The starting design is a 122-residue nanobody that rests its CDR2 and CDR3 loops against the beta strands of its target, the FDX-ACB domain of the phenylalanine-tRNA ligase beta subunit from Chlorobium luteolum. All structures and binding outcomes here are computed, not measured.

Target sequence: SKFPAVQRDLSFILPGTVPVQSLVGLVRSSDPLIRDVSVFDVFERGSGGGGERSVGLSISIADHSGTLQEGRISEILRTVGVNAESKLGAVIR

Starting nanobody: EVQLVESGGGLVQPGGSLRLSCAASGFTFSDYIMSWVRQAPGKGLEWIGRIYRRGPTKYNPSLESLVTISRDNSKNTLYLQMNSLRAEDTATYYCARAEDHFFLDFGDYDYWGQGTTVTVSS

Residues are numbered sequentially along each chain, not by an antibody scheme. In the binder's CDR2, Tyr52 lies against target Phe40 and Asp41, with Pro56 also touching that phenylalanine. Binder Arg53 forms a salt bridge with target Asp41, and binder Lys58 forms one with target Asp9.

From CDR3, His101 hydrogen-bonds to target Ser11, Asp41 and Ser54, while its neighbours Asp100 and Phe102 meet target Arg93. Binder Arg53, Glu99 and Asp100 all touch target Phe43. Each step makes a swap in the template, meaning the best binder so far, and is judged against it.

## Step 1: D100G

What happens when Asp100 in the binder's CDR3 becomes glycine?

Result: Predicted affinity is far lower, and the template stays. Asp100 lies against target Phe43 and pairs its negative charge with target Arg93. Glycine has no side chain for either job, and no reliable binding pose emerges. Added loop flexibility may also contribute.

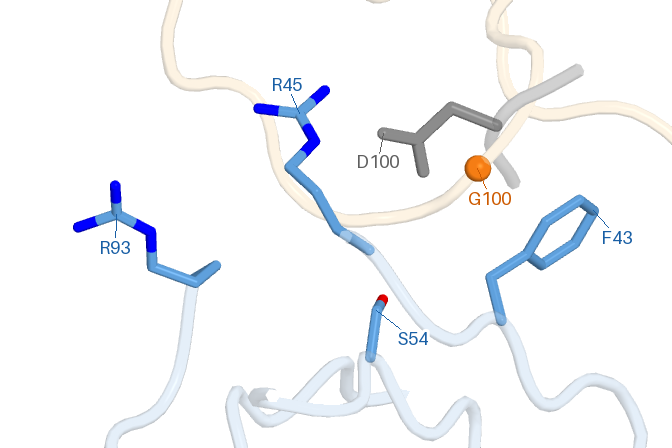
D100G, with the old side chain in gray, the new residue in orange, and target Phe43, Arg45, Ser54 and Arg93 in blue. The close-ups each come from a single predicted structure, whose polar contacts are dashed; the text counts only contacts that most of the models share.

## Step 2: Y52V

How does valine do in place of the binder's CDR2 Tyr52?

Result: The variant underperforms by a wide margin in silico and is set aside. Tyrosine offers a broad ring to target Phe40 and Asp41. Valine is hydrophobic but probably too short to cover the same surface, and the binder can no longer be placed with confidence.

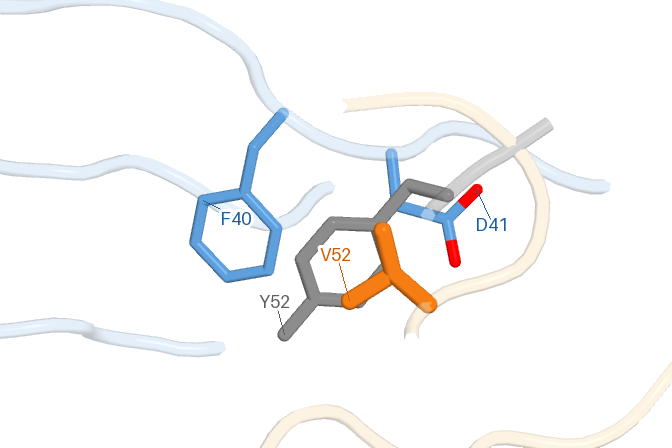
Y52V beside target Phe40 and Asp41.

## Step 3: F102G

What does glycine do at the binder's CDR3 position 102?

Result: It lowers predicted affinity sharply, so Phe102 stays. The phenylalanine rests against target Arg93, and aromatic rings make good partners for arginine's flat, charged end. Without the ring the pose is uncertain, suggesting that this contact helps hold CDR3 in place.

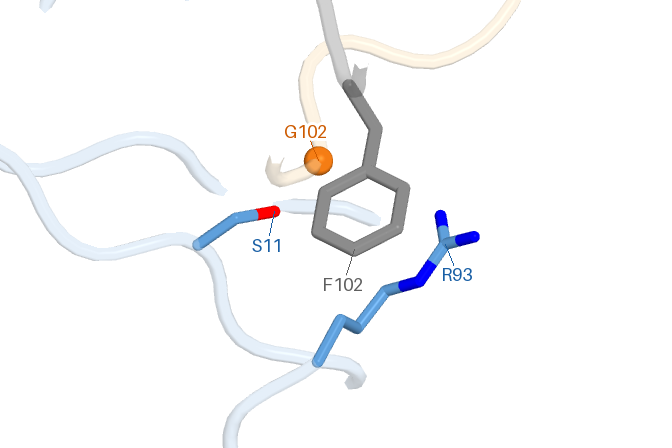
F102G with target Ser11 and Arg93.

## Step 4: Y52D

What if binder Tyr52 becomes aspartate?

Result: Predicted affinity falls far below the template's, and the swap is dropped. The ring that meets target Phe40 and Asp41 gives way to a short acid, which could both lose packing and repel that target aspartate. There is no dependable pose to confirm this.

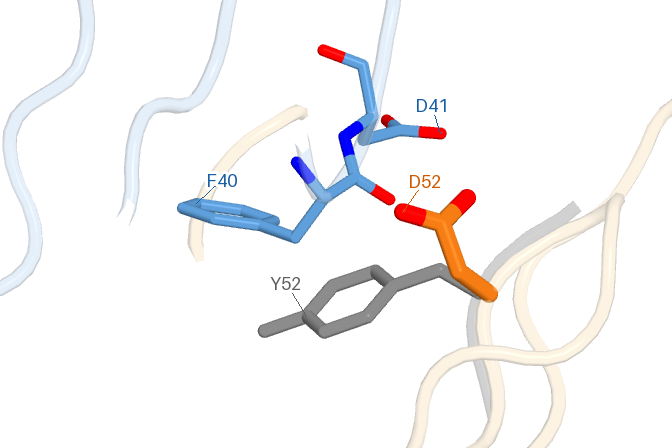
Y52D laid onto the template's pose, next to target Phe40 and Asp41.

## Step 5: R54L

How does leucine compare with arginine at the binder's CDR2 position 54?

Result: It strongly outperforms in silico, and this variant becomes the template. Arg54 has no lasting contact with the target, whereas Leu54 settles against target Val39, Phe40 and Asp41. A medium-sized nonpolar side chain plausibly suits this partly hydrophobic stretch of strand better than a long, charged one.

Other contacts appear as well. Binder Ile33 and Arg53 now nestle against target Asp41, and Arg53 adds a backbone hydrogen bond to it, so some of the gain may come from better seating of the loops.

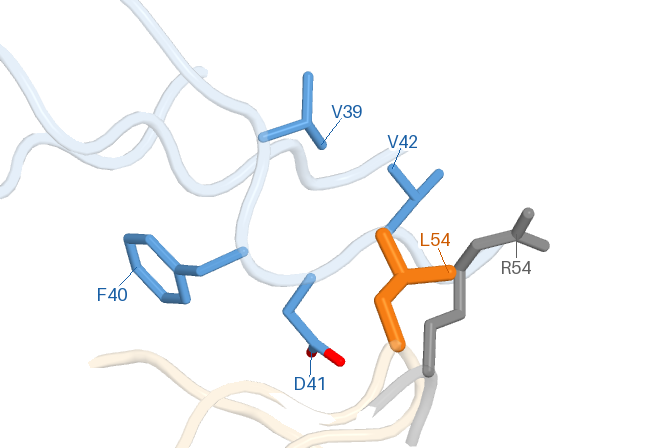
R54L alongside target Val39, Phe40, Asp41 and Val42.

## Step 6: Y52R

What comes of putting arginine at binder position 52?

Result: Predicted affinity is much lower, leaving the R54L template in place. Arginine could in principle pair with target Asp41, but no convincing pose is found. A flexible, charged chain seems a poor substitute for the ring that lies against target Phe40 and Asp41.

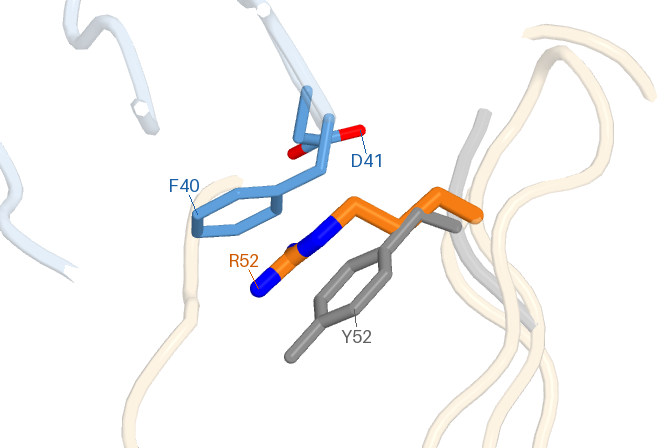
Y52R overlaid on the template's pose, with target Phe40 and Asp41.

## Step 7: Y52H

How does histidine fare in place of binder Tyr52?

Result: It underperforms heavily in silico, and tyrosine is kept. Histidine retains an aromatic ring, though a smaller and more polar one, and the binder's placement becomes uncertain. Together with valine, aspartate and arginine, it suggests that tyrosine's size and shape matter against target Phe40 and Asp41.

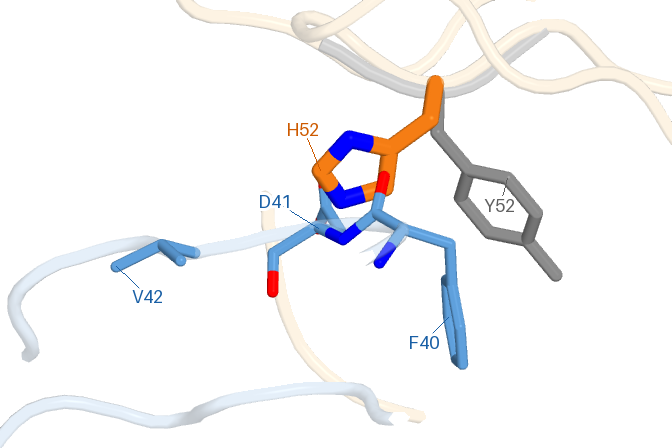
Y52H laid onto the template's pose, near target Phe40, Asp41 and Val42.

## Step 8: I33Q

What happens when Ile33 in the binder's CDR1 becomes glutamine?

Result: Predicted affinity drops steeply, and the template is unchanged. Ile33 touches target Asp41. Glutamine might offer that residue a hydrogen bond, yet the variant has no trustworthy pose. The compact, nonpolar isoleucine may be supporting the neighbouring loops as well as meeting the target.

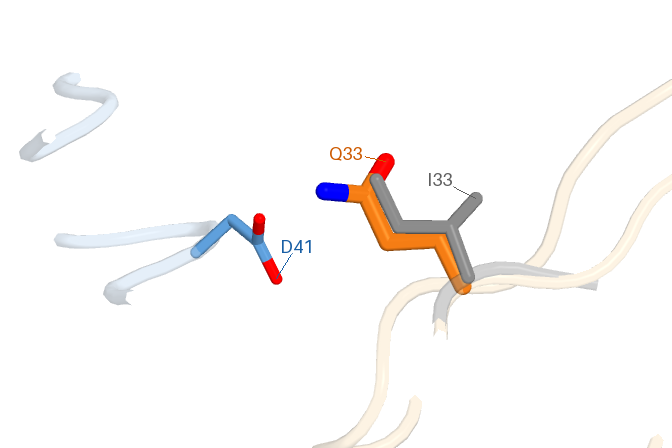
I33Q superimposed on the template's pose, with target Asp41.

## Step 9: K58R

What does exchanging lysine for arginine do at the binder's CDR2 position 58?

Result: Predicted affinity is higher, and K58R joins R54L in the template. Both side chains form a salt bridge with target Asp9, so the contacts alone do not explain the gain. Arginine's longer reach and flat guanidinium group may allow better geometry with the carboxylate.

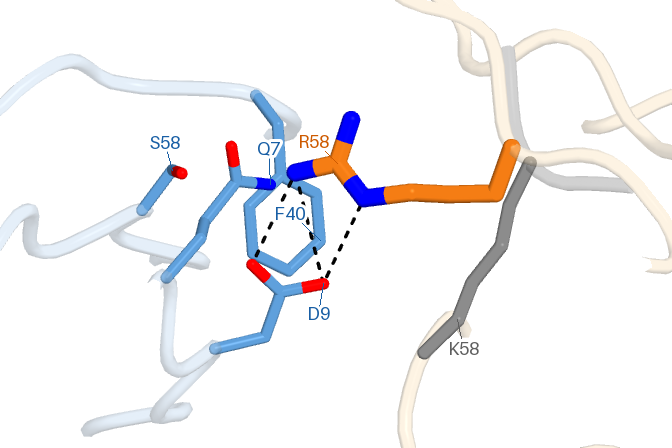
K58R among target Gln7, Asp9, Phe40 and Ser58.

## Step 10: F102G

How does glycine at binder position 102 do with R54L/K58R in place?

Result: The variant underperforms in silico and is not kept. In this template Phe102 lies against target Ser11 and Arg93, while glycine only grazes the arginine. The penalty is smaller than in step 3, perhaps because the revised CDR2 holds the binder in place more effectively.

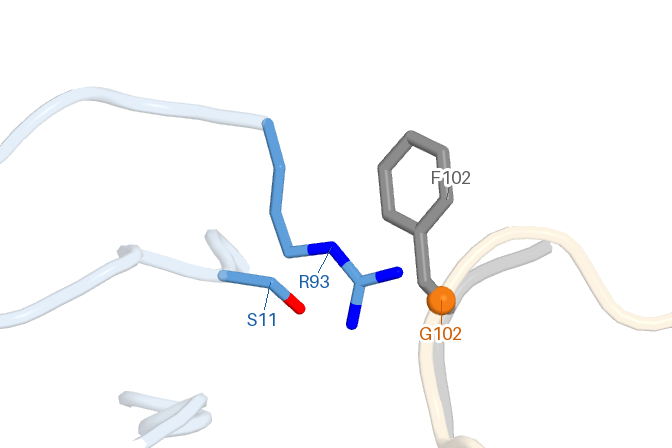
F102G next to target Ser11 and Arg93.

## Step 11: R53K

What if Arg53 in the binder's CDR2 becomes lysine?

Result: Predicted affinity is far lower, so arginine remains. Arg53 fits against target Asp41 and Phe43, making both a salt bridge and a backbone hydrogen bond with the aspartate. Lysine keeps the charge but yields no reliable pose, which points to a need for arginine's shape and hydrogen-bonding pattern.

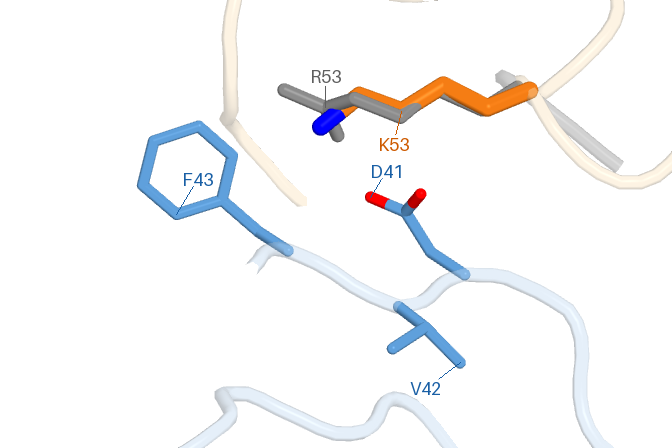
R53K with target Asp41, Val42 and Phe43.

## Step 12: R53W

How does tryptophan do at binder position 53?

Result: It greatly underperforms the template in silico and is discarded. The binder adopts a different pose, in which Trp53 keeps the backbone hydrogen bond to target Asp41 and touches target Ser11, Asp41, Phe43, Ser54, Val55 and Gly56. The salt bridge is gone, however, and the wider contact apparently cannot make up for that loss and the shifted fit.

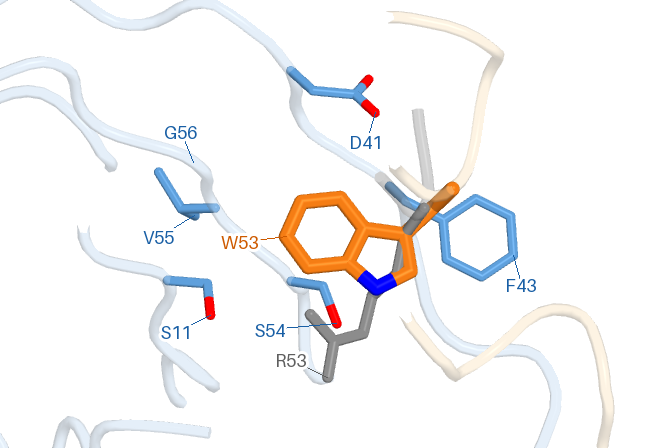
R53W with the old binder laid onto the new pose, showing target Ser11, Asp41, Phe43, Ser54, Val55 and Gly56.

## Step 13: L54Y

What follows from replacing binder Leu54 with tyrosine?

Result: Predicted affinity is much lower, and leucine stays. Leu54 fits against target Val39, Phe40 and Asp41, whereas the tyrosine variant cannot be placed reliably. Its longer, rigid side chain may be too bulky for that spot.

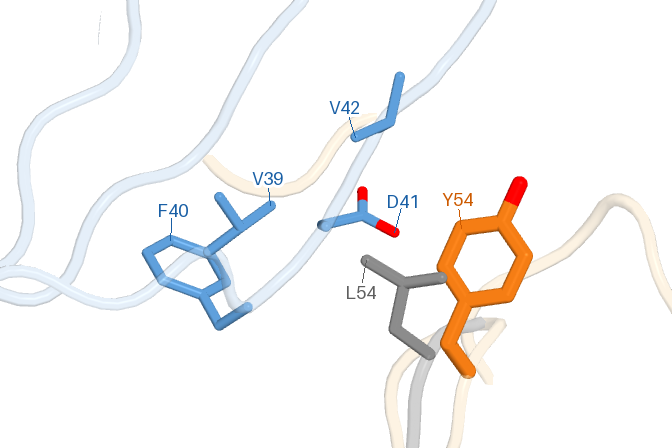
L54Y beside target Val39, Phe40, Asp41 and Val42.

## Step 14: R58H

How does histidine compare with arginine at binder position 58?

Result: The swap underperforms markedly in silico, so Arg58 is retained. Histidine is shorter and mostly uncharged at neutral pH, making it unlikely to sustain the salt bridge that lysine and arginine form with target Asp9. The modelled complex has no well-defined pose.

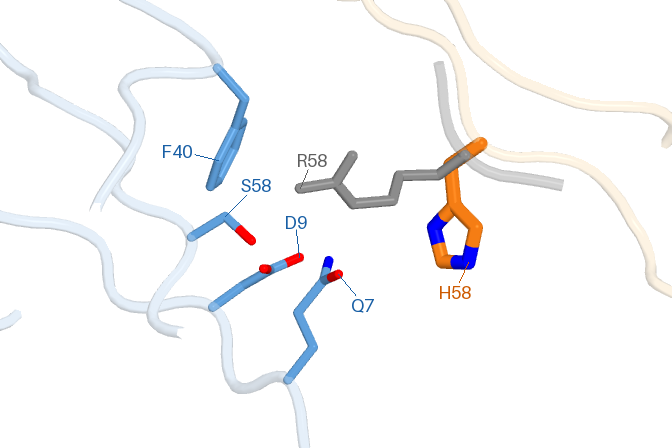
R58H with target Gln7, Asp9, Phe40 and Ser58.

## Step 15: P56S

What happens when Pro56 in the binder's CDR2 becomes serine?

Result: Predicted affinity falls a long way, and proline is kept. Serine still touches target Phe40, but contacts change elsewhere. Binder Leu54 leaves target Val39, binder Asp100 loses its salt bridge to target Arg93, and binder His101 loses its hydrogen bond to target Ser11.

Meanwhile, binder Phe102 picks up target Phe40, Asp41 and Ser54. Proline restricts the backbone, so it may set a CDR2 shape on which the wider interface depends.

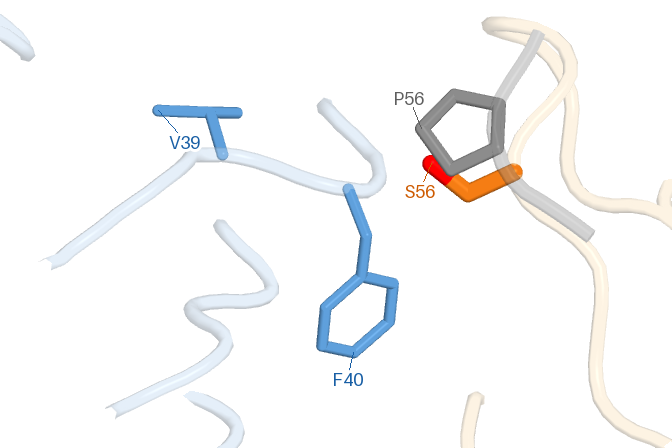
P56S near target Val39 and Phe40.

## Step 16: L54I

How does isoleucine fare in place of its isomer, binder Leu54?

Result: It underperforms in silico, and the template holds. Both residues touch target Val39, Phe40 and Asp41, and the variant even gains a salt bridge between binder Asp100 and target Arg45, so the contacts do not account for the decline. Isoleucine branches closer to the backbone and may fit less comfortably.

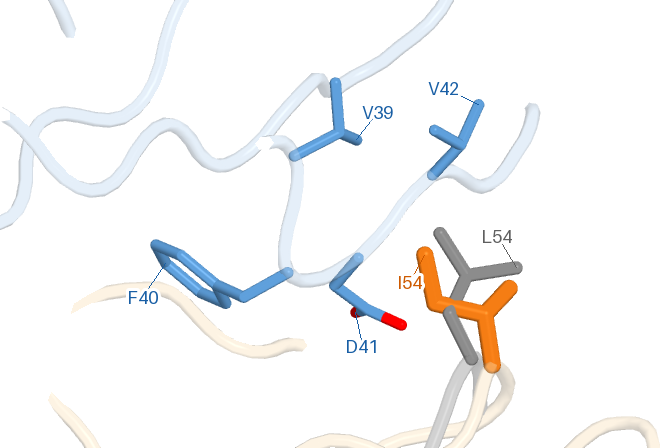
L54I alongside target Val39, Phe40, Asp41 and Val42.

## Step 17: R58Q

What does glutamine do at binder position 58?

Result: It leaves predicted affinity far lower and is not carried forward. Glutamine can hydrogen-bond but has no charge for a salt bridge with target Asp9, and the pose becomes uncertain. As with histidine, the likely problem is the loss of a long, positive side chain.

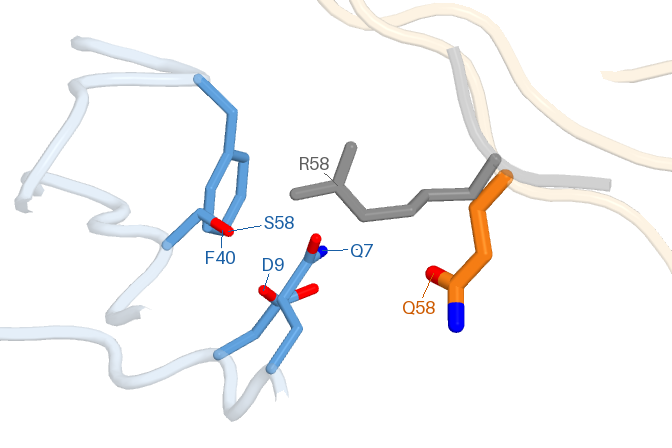
R58Q among target Gln7, Asp9, Phe40 and Ser58.

## What this target wants

The best design of the series is R54L/K58R. It has far higher predicted affinity than the start, and its interface is modelled with confidence.

Final nanobody: EVQLVESGGGLVQPGGSLRLSCAASGFTFSDYIMSWVRQAPGKGLEWIGRIYRLGPTRYNPSLESLVTISRDNSKNTLYLQMNSLRAEDTATYYCARAEDHFFLDFGDYDYWGQGTTVTVSS

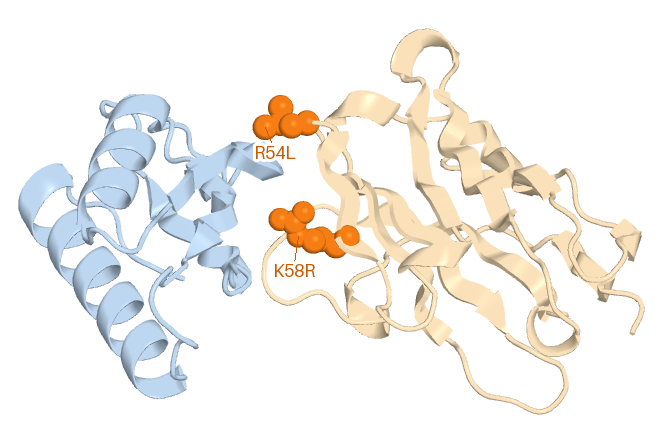
The whole final complex, with the target in pale blue, the binder in pale orange and the R54L/K58R side chains as orange spheres.

The predictions favor a binder that covers the target strand from Val39 to Phe43 with closely fitting side chains. On the binder, that means tyrosine's broad ring at 52, leucine at 54, a rigid proline at 56 and a nonpolar isoleucine at 33.

Around that packing, they favor matched charges: binder Arg53 with target Asp41, binder Arg58 with target Asp9, and binder Asp100 with target Arg93, which also meets the ring of binder Phe102. Binder His101 keeps its hydrogen bonds to target Ser11, Asp41 and Ser54 and looks central, although no swap tests it.

They disfavor glycine at binder positions 100 and 102, a neutral residue at 58, and arginine or tyrosine at 54. Even conservative swaps such as R53K and L54I lower predicted affinity, so this surface appears to need a particular side-chain shape as well as suitable charge and hydrophobicity.